# Reshaping a nanobody interface against a helix-turn-helix protein

The target was a helix-turn-helix protein from Bacillota, possibly a single domain of it, and the binder was a 125-residue nanobody.

Target sequence: MYTKRELTPFGVAVKKALIDRRMTQQELARRIGTSRQYLDLILFGQRAGTQYVTRIIKALDLRIEDNEKTA

Starting nanobody: QVQLVESGGGSVQAGGSLRLSCAASGRTSGLVQMAWFRQAPGKERENVAVILKLYDTTYYAESVKGRFTISRDNAKNTVYLQMNSLKPEDTAVYYCAAEDINGVSTSPDDEFAYWGQGTQVTVSS

A model of the two together, with the target as the first chain:
């Protein structure tokens, strides 16, 4: 079964961070208080997931330093 | 700690376009997402569009998809909502909202700690 969904740019960043930290998507979902399935919807842009964005950033220690270098 | 000021609202005929702006000031470096909401008379406030600071990832409500575009300029402190093909049902007060990574603890049940005062958009037939 093939699906035609794409990760959002945020979703790509999250997937890369999971690999770097050797953390599963299921483990991330548990840390932020949601299901693996709902987190998947967020990463593929099917849900905004606004209540979880900050939790994801904090859980993966994502930094926006690259976005600040041009200002 | 963050102040949001909307502008660009007004009256337009159906089929027209408007561009809303939301200027953020104060301690804006910690902002992680910004969004537009709207509230029509007698209705509940609804999310219209969201933009994440990381990689400018966007989300749109189904009712505006393909007609509205949320964007952020290189100045990093202003978010826009380009509204095309406007319909009378788009008439509402539009609010800008923002969430800060450091301010989340003050609003655990609400993902947006900061709100603007709103700007009126009226679309006539």
């Amino acid at each position: 079964m093939y699906t035609k969904r794409e990760l959002t740019p945020f979703g790509v960043a999250v997937k890369k961070a999971l690999i770097d930290r050797r953390m599963t998507q299921q483990e991330l979902a548990r840390r932020i208080g949601t299901s693996r399935q709902y987190l998947d919807l967020i990463l593929f842009g099917q849900r905004a997931g606004t209540q979880y964005v900050t939790r994801i950033i904090k859980a993966l220690d994502l930094r926006i330093e690259d976005n600040e270098k041009t200002a | 700690q963050v102040q949001l000021v909307e502008s660009g609202g007004g009256s337009v005929q159906a089929g027209g376009s408007l561009r809303l702006s939301c200027a953020a000031s104060g301690r804006t470096s910690g902002l992680v997402q910004m969004a537009w909401f709207r509230q029509a008379p007698g209705k509940e406030r609804e999310n219209v569009a969201v933009i994440l600071k990381l990689y400018d990832t966007t989300y749109y409500a189904e009712s505006v998809k393909g007609r509205f575009t949320i964007s952020r300029d290189n100045a990093k402190n202003t978010v826009y909502l380009q509204m095309n093909s406007l319909k009378p049902e788009d008439t509402a007060v539009y609010y800008c909202a923002a969430e800060d990574i450091n301010g989340v603890s003050t609003s655990p049940d609400d993902e947006f700690a900061y709100w603007g005062q709103g700007t009126q958009v009226t679309v006539s037939s």

Numbering is sequential along each chain and follows no antibody scheme. The target site combined hydrophobic residues (Pro9, Phe10, Ala13, Val53, Ile57) with polar helix positions (Thr50, Gln51, Thr54, Lys58), flanked by loops at Gly45–Ala48 and Leu62–Asp66.

All structures were modelled, so every binding effect here is a prediction. Each trial mutated the template, meaning the best design so far, and was compared with it.

## CDR2 and its neighbours around target Phe10

Trial 1 introduced p.Tyr55Gln/p.Tyr59Gly/p.Val104Ile, and the binder was predicted to bind far less strongly. In the template, binder Tyr55 lay against target Pro9 and Ala13, Tyr59 against Arg47 and Ala48, and Val104 against Thr54. The variant could not be placed reliably. Removing two aromatic rings may have cost packing, but no single mutation could be blamed.

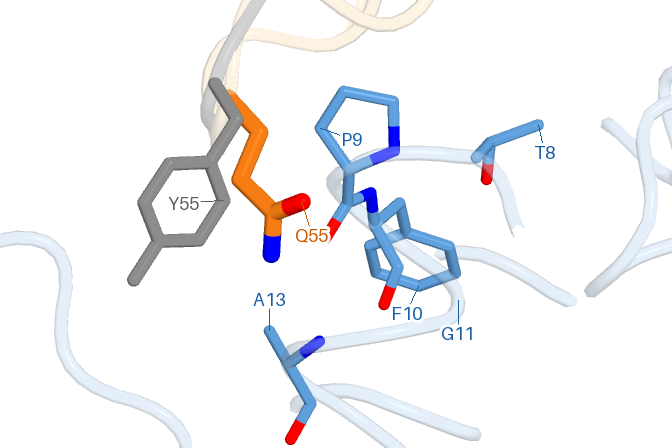
The p.Tyr55Gln mutation, laid onto the template's pose, with the old side chain gray, the new one orange, and target residues including Pro9, Phe10 and Ala13 blue. Only one of the repeated predictions is pictured each time, with dashes for its possible hydrogen bonds; only those that persist from model to model count as bonds in the text.

When the binder carried p.Val32Pro/p.Leu54Phe/p.Tyr59Ile in trial 2, its predicted affinity fell sharply. Binder Val32 had touched target Ile57, while Leu54 sat among target Phe10, Ile57 and Leu62. Proline restricts a backbone and phenylalanine needs more room than leucine, but without a dependable model neither effect could be separated from the loss of Tyr59.

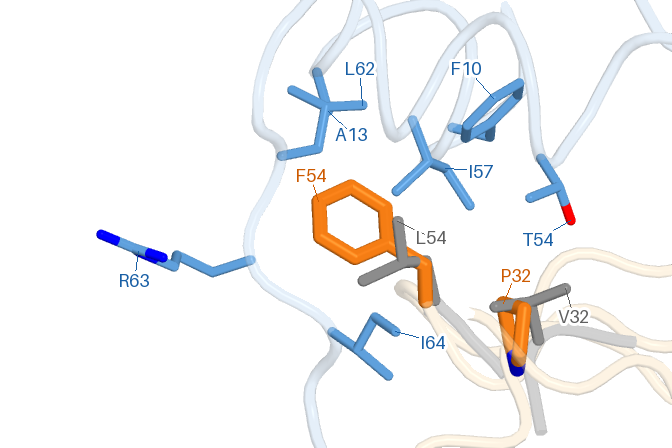
The p.Val32Pro and p.Leu54Phe mutations with target Phe10, Ile57 and Leu62.

With p.Tyr55Val alone in place, trial 3 was expected to bind worse. No clear binding arrangement emerged. Short, β-branched valine may have fitted this CDR2 position poorly, or failed to replace the ring's contacts with target Pro9 and Ala13 in this template. The starting design stayed.

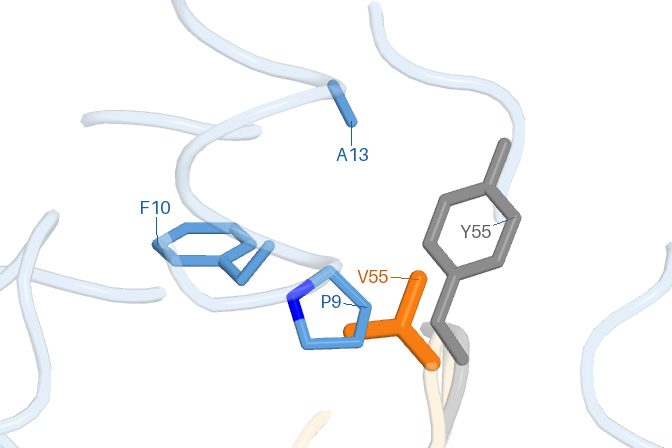
The p.Tyr55Val mutation beside target Pro9, Phe10 and Ala13.

Bearing p.Leu54Arg, the trial 4 binder was predicted to bind more strongly, and it became the template. The pose shifted as binder residue 54 left target Phe10, Ile57 and Leu62 to lie along Arg63 and Ile64, hydrogen-bonding to the Glu65 backbone. Binder Tyr55 gained contact with target Phe10 and a hydrogen bond to the Arg63 backbone, and framework Arg72 formed a salt bridge with target Asp66. These gains apparently outweighed both the nearby positive charge of target Arg63 and the loss of binder Lys53's packing against Ile64.

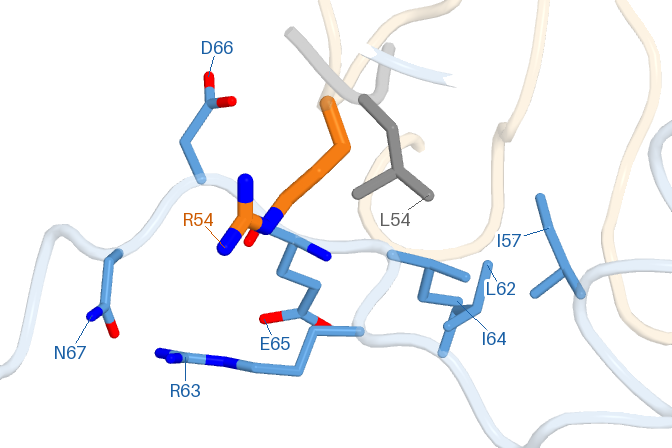
The p.Leu54Arg mutation with target Arg63, Ile64, Glu65 and Asp66.

## The CDRs facing the target's loops

Once p.Gly30Ile/p.Leu31Asn/p.Tyr55Asp was made in trial 5, computed affinity dropped steeply. The two CDR1 residues had only grazed target Ile64, whereas binder Tyr55 now engaged target Phe10, Ala13, Leu62 and the Arg63 backbone. A carboxylate would be costly to bury on that largely nonpolar surface, although there was no trustworthy pose to confirm this.

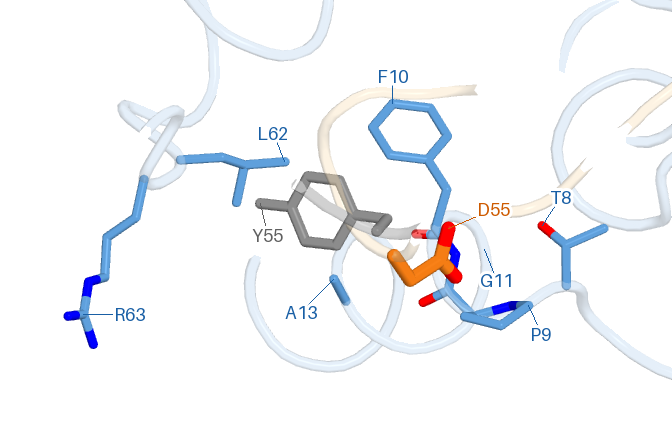
The p.Tyr55Asp mutation, overlaid on the template's pose, near target Phe10, Ala13, Leu62 and Arg63.

With p.Leu31Tyr/p.Val32Ile/p.Tyr55Asn, trial 6 was expected to bind much worse. CDR1 gained bulk where binder Val32 already met target Ile57 and Ile64, and a short polar amide replaced the Tyr55 ring. Crowding and mismatched polarity were both possible, since the complex remained uncertain.

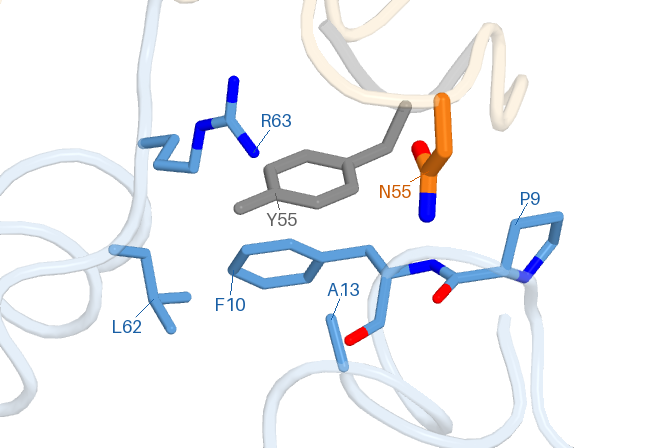
The p.Tyr55Asn mutation in the template's pose, with target Pro9, Phe10, Ala13 and Arg63.

The trial 7 binder, bearing p.Ser29Glu/p.Lys53Thr/p.Tyr59His, was predicted to bind far more weakly. Binder Ser29 and Lys53 had only brushed the target's Ile64–Asp66 stretch, while Tyr59 rested on Arg47 and Ala48. That made the smaller, more polar histidine a reasonable suspect, but it was not tested alone and the variant found no convincing position.

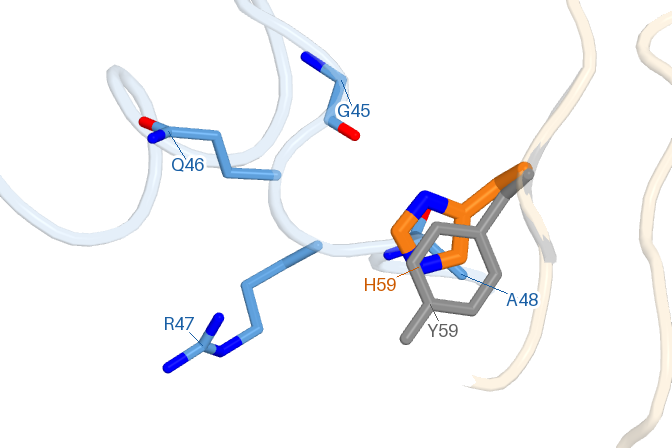
The p.Tyr59His mutation, superimposed on the template's pose, beside target Gly45 through Ala48.

When trial 8 brought in p.Tyr55Glu/p.Ile101Val/p.Gly103Ser, modelled affinity fell a long way. Binder Ile101 had contacted target Ile57, Lys58 and Ile64, with a backbone hydrogen bond to Lys58, which Gly103 scarcely reached. Shortening Ile101 or putting a charge near target Phe10 could each have hurt, but the placement was too doubtful to tell. The trial 4 design remained the template.

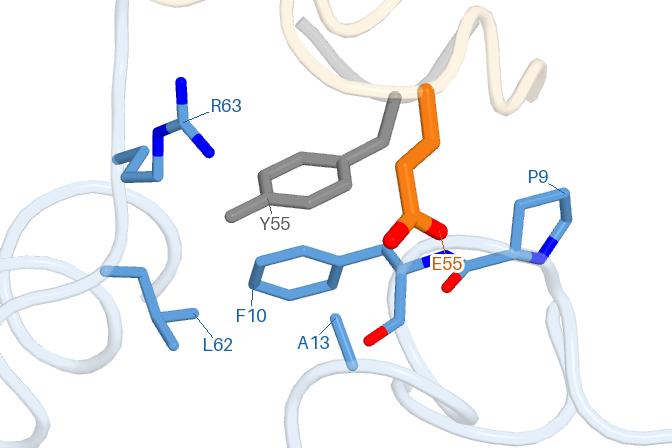
The p.Tyr55Glu mutation, laid onto the template's pose, with target Phe10, Ala13 and Arg63.

## CDR3 at the polar helix, CDR2 at the hydrophobic patch

With p.Glu99Ser in place, trial 9 was expected to bind better, and the mutation was kept. Both side chains made only marginal contact with target Thr54. Meanwhile, binder Arg54 lost its hydrogen bond to target Glu65, and binder Arg72 lost its salt bridge to Asp66. The contacts did not explain the gain, though they suggested that those two interactions were dispensable.

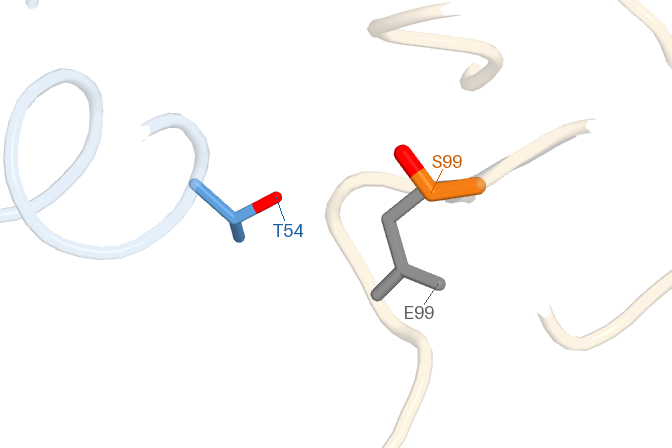
The p.Glu99Ser mutation next to target Thr54.

Carrying p.Arg54Tyr/p.Ser99Tyr/p.Ile101Leu, the trial 10 binder was predicted to bind less strongly. Binder Tyr54 hardly reached target Arg63, where arginine had packed, and Leu101 lost the Ile64 contact and the backbone hydrogen bond to Lys58. In the shifted pose, binder Tyr99 hydrogen-bonded to target Thr50 and rested against it, while Glu111 and Phe112 stopped packing there. New links, including a salt bridge from binder Glu111 to target Arg55, evidently did not compensate.

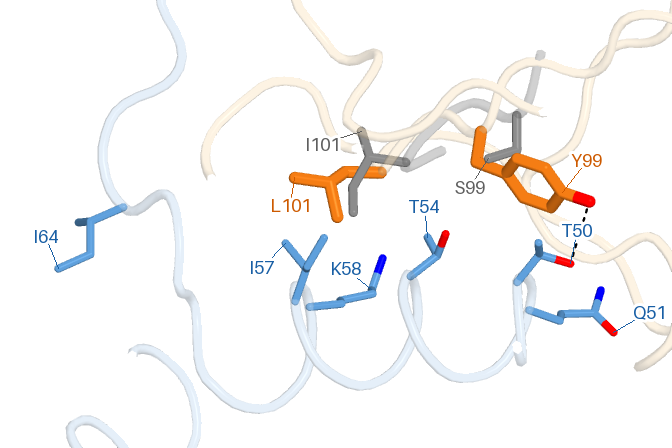
The p.Ser99Tyr and p.Ile101Leu mutations with target Thr50, Thr54, Ile57 and Lys58.

When the binder carried only p.Arg54Ile in trial 11, its predicted affinity fell. Isoleucine contacted target Phe10 and Leu62 instead of Arg63 and Ile64, and binder Tyr55 lost both its Phe10 contact and its hydrogen bond to the Arg63 backbone. The two binder neighbours may have been competing for the same hydrophobic surface.

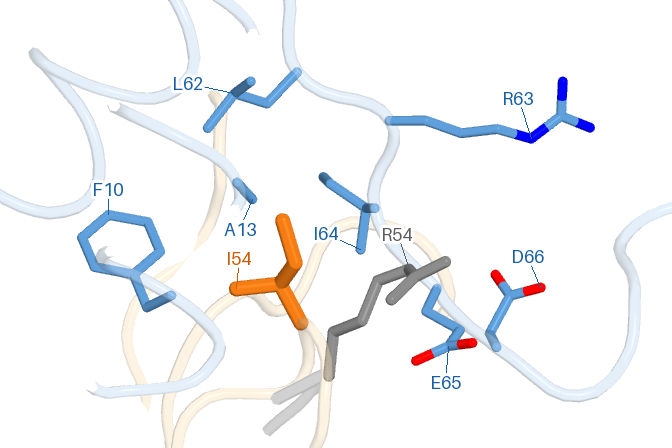
The p.Arg54Ile mutation among target Phe10, Leu62, Arg63 and Ile64.

With p.Tyr55Phe/p.Thr57Val/p.Tyr59Arg, trial 12 was expected to bind far worse. Binder Phe55 still covered target Phe10 and Ala13 but had no hydroxyl for the Arg63 backbone. Val57 kept contact with target Thr8, yet lost threonine's packing against Phe10 and the hydrogen bond to its backbone. Binder Arg59 added hydrogen bonds to the target backbone at Gly45 and Gln46. The missing hydroxyls may have mattered more than those additions, although none of these mutations was isolated.

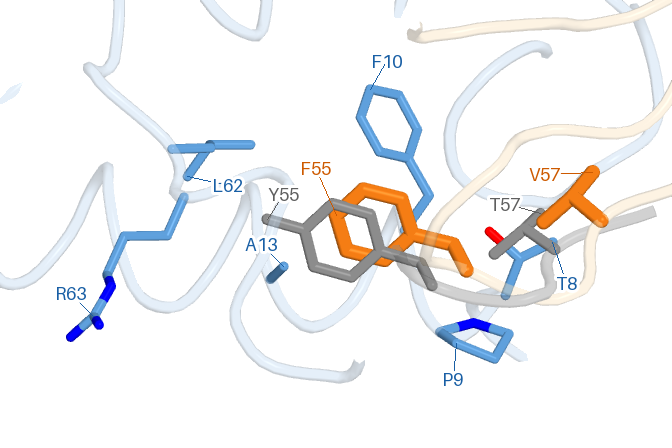
The p.Tyr55Phe and p.Thr57Val mutations with target Thr8, Phe10, Ala13 and Arg63.

Bearing p.Arg54Tyr/p.Tyr55Asn/p.Tyr59Glu, the trial 13 binder was predicted to bind much less strongly. These mutations replaced CDR2 side chains that had met target Arg63 and Ile64, Phe10 and Ala13, and Arg47 and Ala48, respectively. No reliable complex resulted, so their individual effects stayed unknown.

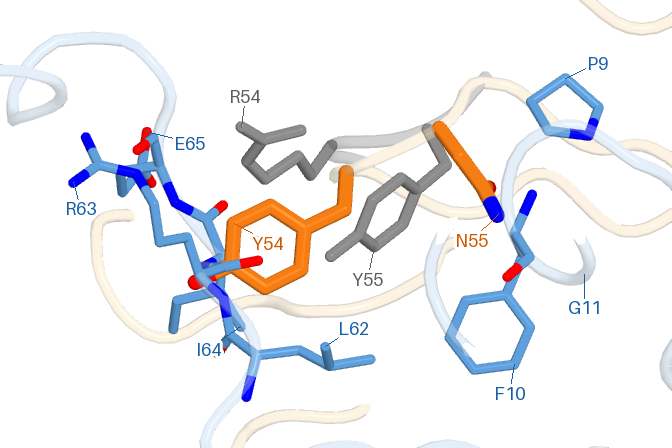
The p.Arg54Tyr and p.Tyr55Asn mutations, overlaid on the template's pose, near target Phe10, Arg63 and Ile64.

When trial 14 combined p.Lys53Arg/p.Arg54Ile/p.Tyr55Gly, computed affinity rose, giving a new template. Binder Arg53 leaned on target Ile64, whereas lysine had lacked a stable contact. Ile54 settled among target Phe10, Ile57 and Leu62, and Gly55 only skimmed Pro9.

The same isoleucine had been unfavourable in trial 11, so its companions made the difference. Glycine may have freed space or backbone flexibility, and Arg53 may have taken over the Ile64 contact from Arg54. Their contributions could not be separated, but Tyr55 was not indispensable.

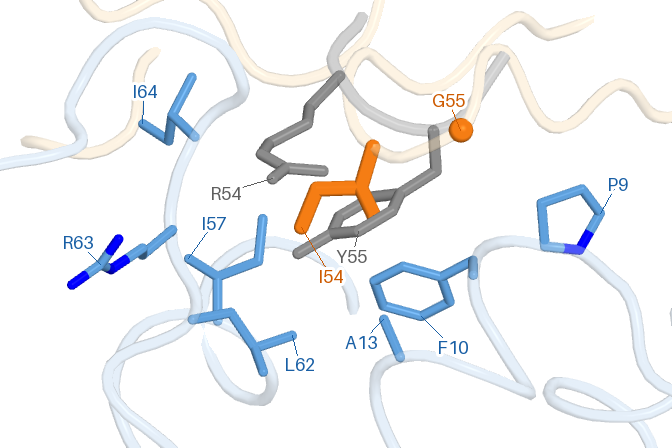
The p.Arg54Ile and p.Tyr55Gly mutations with target Pro9, Phe10, Ile57 and Leu62.

## Binder Tyr59 and CDR3 along target Gly45–Lys58

With p.Tyr59Val/p.Asp100Trp/p.Asn102Arg in place, trial 15 was expected to bind worse. Binder Val59 touched target Gly45 and Ala48 but no longer Arg47. Trp100 and Arg102, despite their size, stayed at the fringes of target Thr54 and Lys58, so they probably offered little to offset the missing ring.

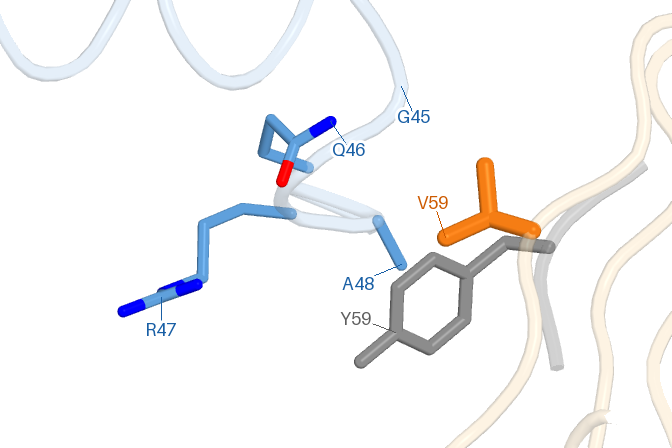
The p.Tyr59Val mutation beside target Gly45, Gln46, Arg47 and Ala48.

Bearing p.Ser99Glu/p.Asp109Gly/p.Ala113Gly, the trial 16 binder was predicted to bind more strongly, and all three mutations were kept. The restored binder Glu99 now hydrogen-bonded to target Thr54, while binder Glu111 switched its hydrogen bonding from Thr54 to Thr50 and the Gln51 backbone. Binder Val32 also gained contact with target Val53. Positions 109 and 113 had no lasting target contact before or after. Because serine had beaten glutamate in trial 9, the benefit probably depended on context, perhaps on the glycines letting CDR3 rearrange.

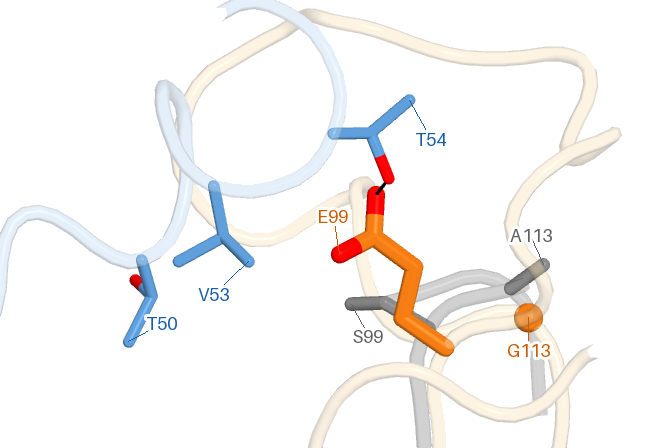
The p.Ser99Glu and p.Ala113Gly mutations with target Thr50, Val53 and Thr54.

## The whole interface

Trial 16 gave the best design overall, with a confidently modelled interface and far better predicted binding than the start. Its net mutations were p.Lys53Arg/p.Leu54Ile/p.Tyr55Gly/p.Asp109Gly/p.Ala113Gly.

Final nanobody: QVQLVESGGGSVQAGGSLRLSCAASGRTSGLVQMAWFRQAPGKERENVAVILRIGDTTYYAESVKGRFTISRDNAKNTVYLQMNSLKPEDTAVYYCAAEDINGVSTSPGDEFGYWGQGTQVTVSS

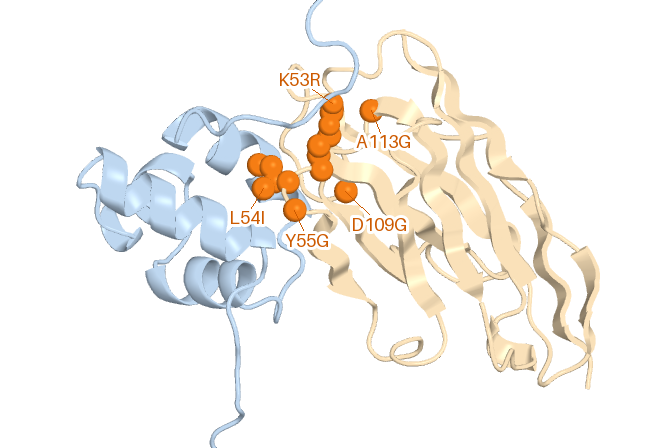
The final complex, with the target pale blue, the binder pale orange and the side chains that differ from the start as orange spheres.

The predictions favoured aliphatic binder side chains, Val32, Leu52 and Ile54, over the target's Phe10, Val53, Ile57, Leu62 and Ile64. Ile54 was favoured only alongside Arg53 and Gly55. Around this core, the best model retained a small hydroxyl side chain at binder position 57 for the target's Phe10 backbone, and a tyrosine at 59 for Arg47 and Ala48.

Along the polar helix, the predictions favoured hydrogen-bonding partners: binder Gln33 and Glu111 for target Thr50, Glu99 for Thr54, and the Ile101 backbone for Lys58. Binder Val50 and Phe112 supplied nonpolar packing around target Thr50, with glycines at 109 and 113 accompanying this arrangement.

The predictions disfavoured valine at binder position 55, and every combination that put an acid or amide there or replaced Val32, Thr57, Tyr59 or Ile101. Apart from the valine, those warnings came from grouped mutations, so they are tentative for any one residue.